# Nanobody variants against a cyanobacterial YCII-related protein

This site on a YCII-related domain-containing protein from Cyanophyceae poses a mixed chemical problem. Acidic and basic side chains lie among nonpolar patches and exposed loop backbone, so a binder has to cover greasy surface while compensating the polar groups it takes away from water.

Target sequence: MPWFVKIEEGKVDKPTFDQYVPAHKAYIQDLIAKGHKARTGYWAEQRGGMLLFEAASKEEAEAIVADDPLVKHGCVNYQLYEWRIVME

Starting nanobody: DVQLVESGGGLVQPGGSLRLSCVASGFTFSKSEMGWVRQAPGKGLEWVSEIFTNGRTFYADSVKGRFAISRDNAKNTLYLQMNRLKPEDTAVYYCARGEYQDPEKDYAGQGTQVTVSS

Structure prediction before any mutation:
Amino acid sequence: MPWFVKIEEGKVDKPTFDQYVPAHKAYIQDLIAKGHKARTGYWAEQRGGMLLFEAASKEEAEAIVADDPLVKHGCVNYQLYEWRIVME
Amino acid sequence: DVQLVESGGGLVQPGGSLRLSCVASGFTFSKSEMGWVRQAPGKGLEWVSEIFTNGRTFYADSVKGRFAISRDNAKNTLYLQMNRLKPEDTAVYYCARGEYQDPEKDYAGQGTQVTVSS
Repeated sequence: MPWFVKIEEGKVDKPTFDQYVPAHKAYIQDLIAKGHKARTGYWAEQRGGMLLFEAASKEEAEAIVADDPLVKHGCVNYQLYEWRIVME
Repeated sequence: DVQLVESGGGLVQPGGSLRLSCVASGFTFSKSEMGWVRQAPGKGLEWVSEIFTNGRTFYADSVKGRFAISRDNAKNTLYLQMNRLKPEDTAVYYCARGEYQDPEKDYAGQGTQVTVSS
């Protein structure tokens, strides 16, 4: 399956963001269980992070990232890119 | 063996200033997001400020313009300069290794008491 990357910028203070972290973690666990090979992390230098995952199409990838509790509750802005591996 | 040791609290009159220090050990301080939280008597924890590894800072609205967070990576030390103190700033102040997206890894020290009283 194609790989996709969501690059996020955090838009809320830590207490508000922390409120939705448990739902976000459950969402990531569900993506892993469904075979999307989700990996998530955050930046040391700024608010925000990255979600890396597989999806069958850009349309599916867009639906996946729209369902993220952090997106649904306005905690992040994001950009979504298809990631094409050149070297491993 | 993460340790965060706060100091610099005390009793001060309204309008006064204090500088809190927090000495860190047991982790790579220069690669960690750090912050301050406080707990007023009978209240829950209130986030105060955070500083990222590149020096970018954020503040709760209640302290903006009065408090300044800073870090000295060579000394493994976090600071909070508190100016124009108000009675509502009375709290135990905790130095924290706070992680914006991973609060389960948050760690806080023992705290230092700040009392603002006329």

Every structure and binding verdict here came from prediction, and none was measured. Numbering runs sequentially along each chain rather than following an antibody scheme.

In the starting model, binder residues 50 to 58, around CDR2, faced the target loop from Ala44 to Arg47. The binder's CDR3 reached the target's strand residue Tyr42 and its helical surface from Lys14 to Lys25. Each mutant was built on and compared with the reference, meaning the best design up to that point.

## Phe58→Tyr

Phe58→Tyr increased predicted affinity and became the reference. Both rings rested against target Arg47, as aromatic side chains often do with arginine. The hydroxyl may have suited the polar surroundings, but no new contact explained the gain.

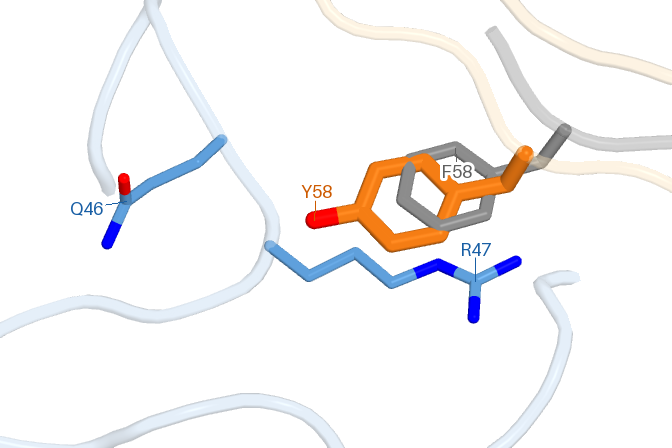
Phe58→Tyr beside target Gln46 and Arg47, with the old side chain gray, the new one orange and target residues blue. The close-ups each come from a single predicted structure, whose polar contacts are dashed; the text follows the consensus of the predictions, so the two can differ.

## Thr53→Gly

Thr53→Gly came out about level in the prediction and was not kept. Threonine had packed against target Ala44 and hydrogen-bonded to its backbone, whereas glycine only grazed it. Elsewhere, bonds to target Lys14 and Val12 disappeared, while binder Tyr100 gained packing against target Tyr42 and Gly48, which perhaps offset the losses.

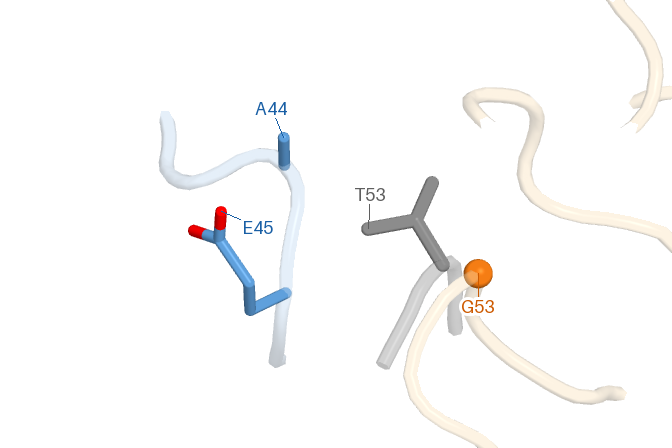
Thr53→Gly with target Ala44 and Glu45.

## Asp102→Arg

With Asp102→Arg, predicted affinity decreased sharply. In the reference, this CDR3 aspartate made only light contact with target Lys25 and Tyr42. A positive charge near that lysine could have been repulsive, but the mutant could not be placed reliably, so the explanation remained tentative.

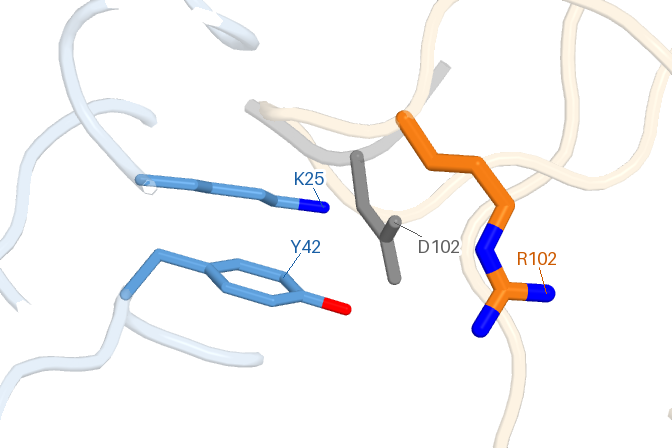
Asp102→Arg with target Lys25 and Tyr42.

## Pro103→Val

The Pro103→Val mutant underperformed in silico. Valine lay against the same target helix residues as proline, Asp18 and Val21, while binder Tyr100 traded its bond to target Val12 for extra packing. The contacts gave no clear cause, although proline's rigid ring may have helped shape CDR3.

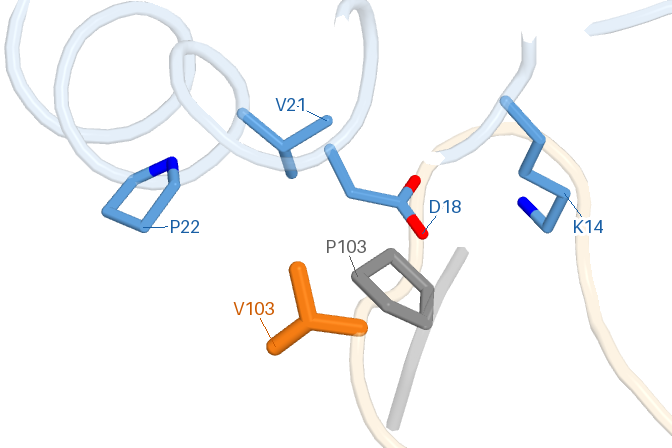
Pro103→Val near target Lys14, Asp18, Val21 and Pro22.

## Tyr100→Val

Tyr100→Val came out behind in the prediction. Tyrosine had contacted target Lys14, Phe17 and Arg47 and hydrogen-bonded to the Val12 backbone. Valine met only target Tyr42, probably because a short, branched side chain could not span the same surface.

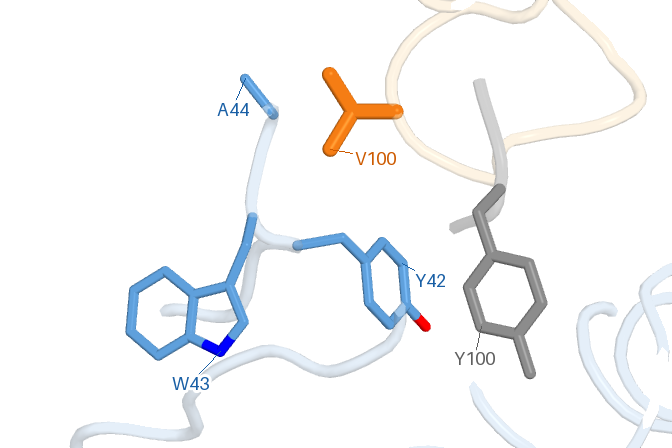
Tyr100→Val with target Tyr42, Trp43 and Ala44, the old binder overlaid on the new pose.

## Asn54→Leu

Asn54→Leu outperformed the reference in silico and was carried forward alongside Tyr58. Both side chains leaned on target Glu45, and leucine may have better matched the nonpolar stem of that glutamate.

The wider interface shifted too. Binder Tyr58 gained a hydrogen bond to the target Arg47 backbone, and binder Trp47 and Tyr100 gained packing against target Lys14 and Tyr42, respectively. Binder Glu99 lost its backbone bond to Lys14 and its packing against Tyr42, and Tyr100 let go of target Val12. The benefit therefore may not have been purely local.

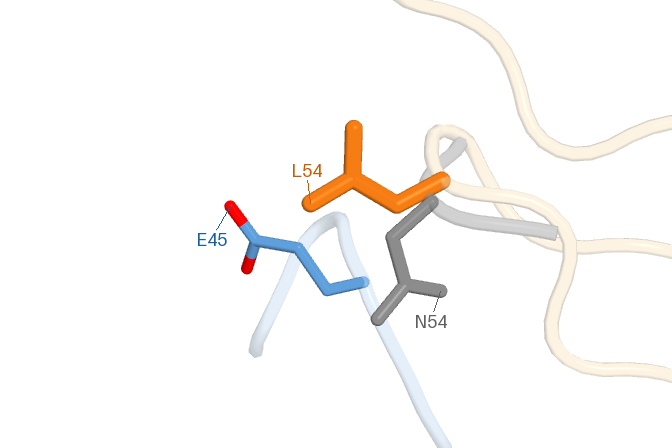
Asn54→Leu beside target Glu45.

## Tyr100→Gly

Tyr100→Gly caused a large decrease in predicted affinity. In the updated reference, the tyrosine sat among target Phe17, Tyr42, Arg47 and Gly48 and hydrogen-bonded to the Gly48 backbone. Glycine merely brushed target Lys14, Asp18 and Tyr42. Removing the ring probably emptied a central part of the interface and loosened CDR3.

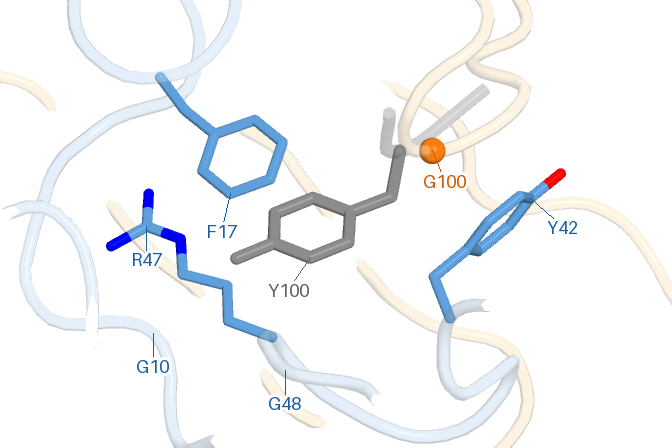
Tyr100→Gly among target Gly10, Phe17, Tyr42, Arg47 and Gly48.

## Thr53→Phe

The prediction put Thr53→Phe behind the reference. Phenylalanine settled against target Glu45, giving up threonine's packing and hydrogen bonds at Ala44, while binder Arg56 gained a bond to target Gln46. Since glycine had been tolerated here on an earlier background, the ring's bulk seemed a likelier cause than the lost bonds alone.

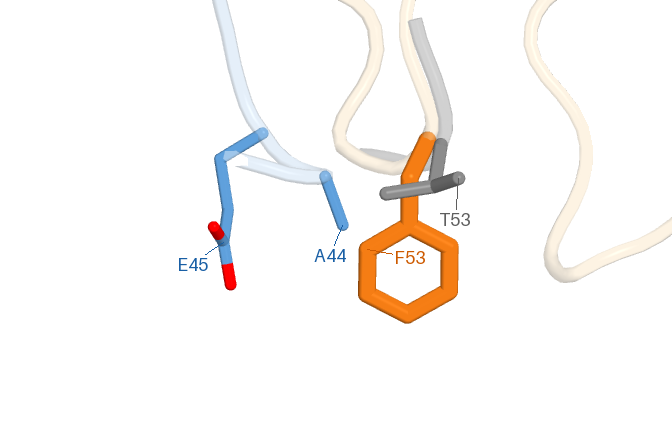
Thr53→Phe with target Ala44 and Glu45.

## Lys31→Arg

Lys31→Arg came out ahead in the prediction, joining Tyr58 and Leu54 in the reference. The mutation preserved a positive charge in CDR1. Neither side chain made a persistent contact with the target, so the contacts did not explain the improvement.

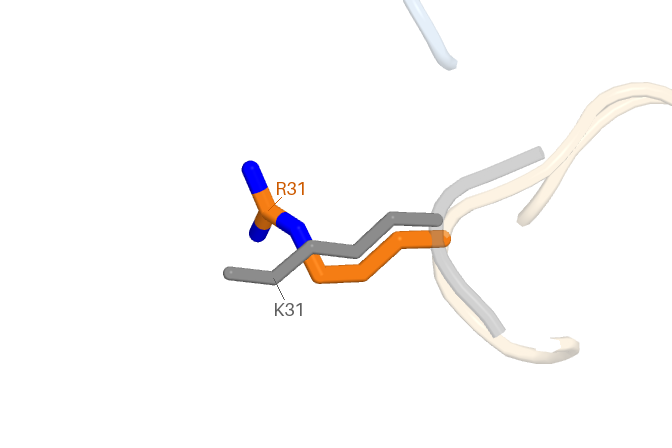
Lys31→Arg, with no target residue close enough to be drawn.

## Asp106→Gly

Predicted affinity decreased steeply with Asp106→Gly. Aspartate had formed a salt bridge with target Lys14, despite lying near the like-charged target Asp18, and glycine kept no stable contact. The bridge apparently outweighed that repulsion, though added backbone flexibility could also have contributed to the loss.

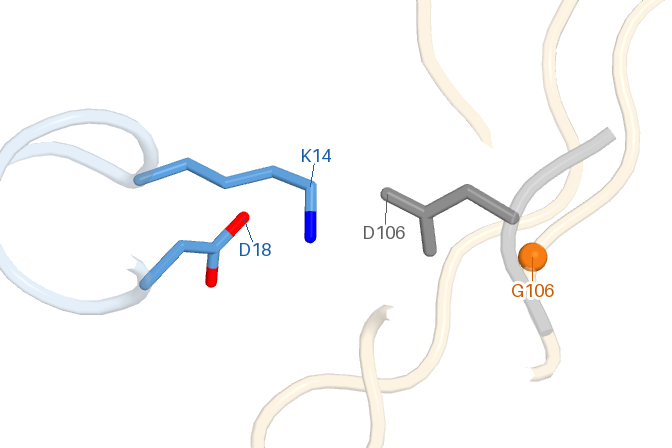
Asp106→Gly near target Lys14 and Asp18.

## Phe52→Arg

Phe52→Arg underperformed the reference in silico. Phenylalanine had covered the target loop from Ala44 to Arg47. Arginine retained contact with Glu45 and bonded to the backbone of target Trp43, but brought its positive charge close to Arg47.

Binder Thr53 also exchanged its hold on target Ala44 for a backbone bond to Glu45, and binder Glu33 engaged target Tyr42. These new interactions seemingly could not repay the lost packing and the charge repulsion.

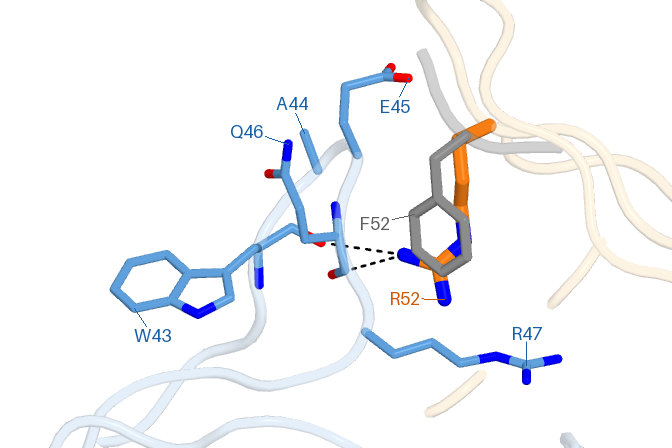
Phe52→Arg along the target stretch from Trp43 to Arg47.

## Arg56→Leu

Arg56→Leu decreased predicted affinity. Arginine had only skimmed target Glu45 and Gln46, whereas leucine packed against Gln46. However, binder Tyr58 lost its hydrogen bond to the target Arg47 backbone, which suggested that the closer local fit came at a neighbour's expense.

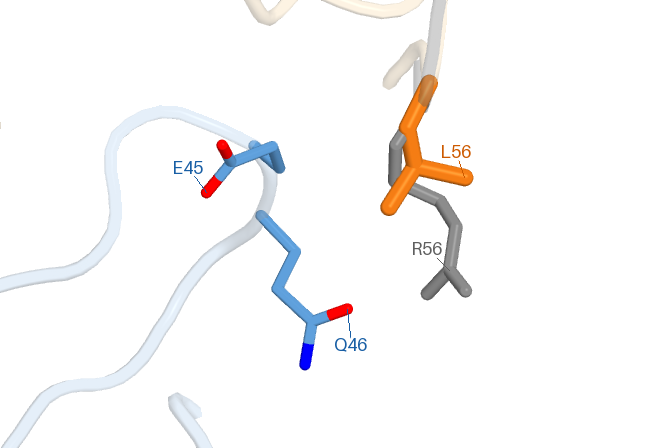
Arg56→Leu beside target Glu45 and Gln46.

## Pro103→Glu

Pro103→Glu came out far behind in the prediction. Glutamate kept contact with target Val21 and formed a salt bridge with target Lys25, while binder Glu99 regained its backbone bond to target Lys14. Packing against target Asp18 disappeared, though. As with valine, losing proline's constraint may have hurt, and an acid near Asp18 could have added to the penalty.

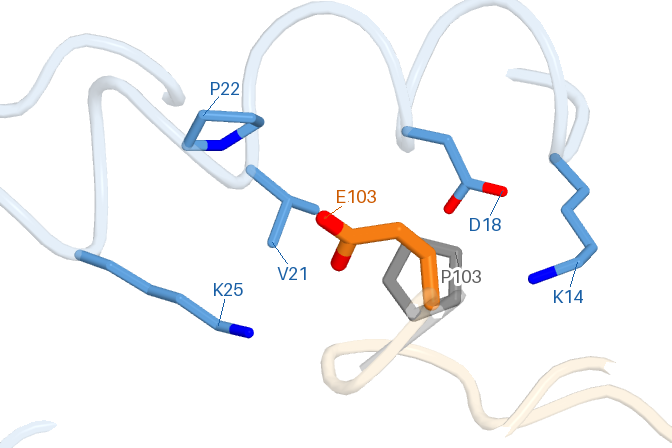
Pro103→Glu near target Lys14, Asp18, Val21, Pro22 and Lys25.

## Tyr100→Gly on the Arg31 background

Repeated on the reference containing Arg31, Tyr100→Gly again underperformed by a wide margin in silico. The ring's broad packing and its bond to target Gly48 gave way to glancing contacts. Binder Glu99 picked up a backbone hydrogen bond to target Tyr42, apparently too little to replace the tyrosine.

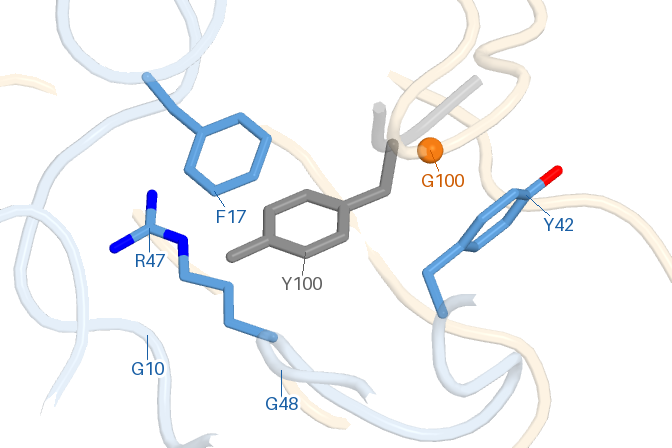
Tyr100→Gly with target Gly10, Phe17, Tyr42, Arg47 and Gly48.

## Glu50→Asp

Glu50→Asp left predicted affinity essentially unchanged, and the reference kept glutamate. The shorter acid lost the salt bridge to target Arg47 and made only marginal contact with that residue and target Lys14. Perhaps the bridge contributed little, or a nearby negative charge was sufficient.

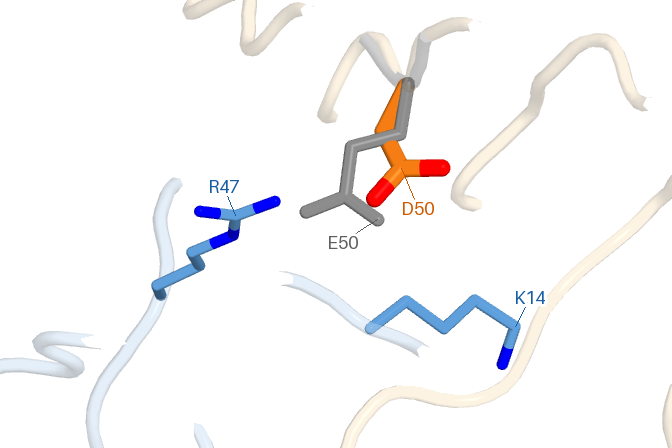
Glu50→Asp with target Lys14 and Arg47.

## Tyr58→Arg

The Tyr58→Arg mutant fell far behind in the prediction. Tyrosine had rested against target Arg47 and bonded to its backbone, while the mutant yielded no dependable binding geometry. Replacing an aromatic partner of Arg47 with another positive charge was a plausible cause, consistent with both phenylalanine and tyrosine being accommodated here.

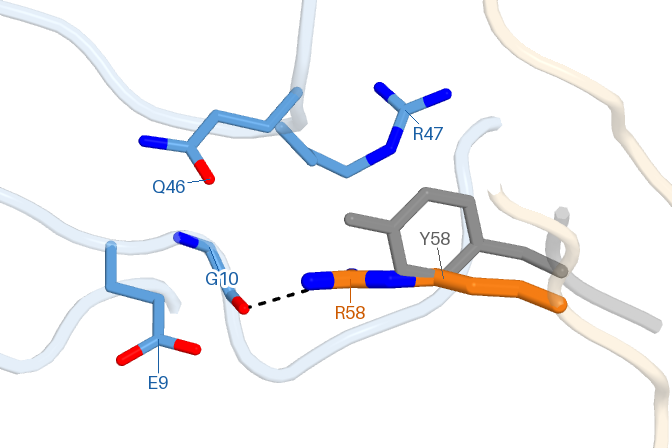
Tyr58→Arg with target Glu9, Gly10, Gln46 and Arg47.

## Lys31→Arg + Asn54→Leu + Phe58→Tyr

The best design of the series carried Lys31→Arg + Asn54→Leu + Phe58→Tyr. It came out far ahead of the starting nanobody in the prediction, with moderate confidence in its modelled interface.

Final sequence: DVQLVESGGGLVQPGGSLRLSCVASGFTFSRSEMGWVRQAPGKGLEWVSEIFTLGRTYYADSVKGRFAISRDNAKNTLYLQMNRLKPEDTAVYYCARGEYQDPEKDYAGQGTQVTVSS

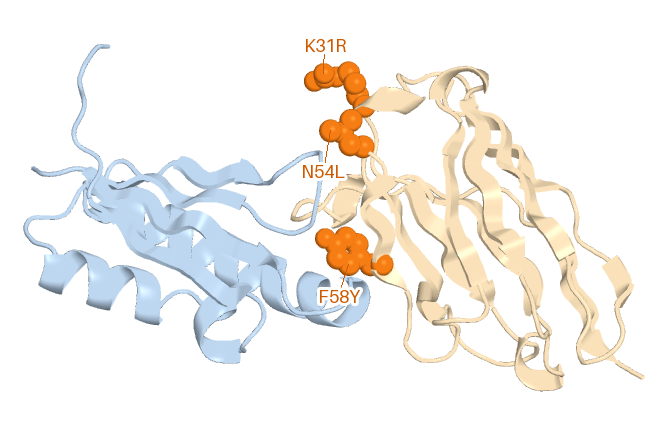
The whole final complex, with the target pale blue, the binder pale orange and the side chains that differ from the start as orange spheres.

## What this target wants from a binder

In CDR3, the predictions favor a large aromatic, Tyr100, reaching across target Phe17, Tyr42, Arg47 and Gly48. They also favor a rigid Pro103 against target Asp18 and Val21, with the acids Asp102 and Asp106 facing target Lys25 and Lys14, respectively. Binder Trp47 covered target Asp13 to Pro15, but was never varied.

Along the target loop, the preferred binder residues are the aromatics Phe52 and Tyr58 beside Arg47, a small residue at 53, and leucine at 54 against Glu45. Arginine is favored over lysine at binder position 31 and over leucine at 56, despite little or no direct contact, and either acid serves at 50.

The predictions argue against arginine at binder positions 52, 58 and 102, all near positive target residues. They also disfavor a bulky ring at 53, a small side chain at 100, glycine at 106, and replacing Pro103, especially with glutamate.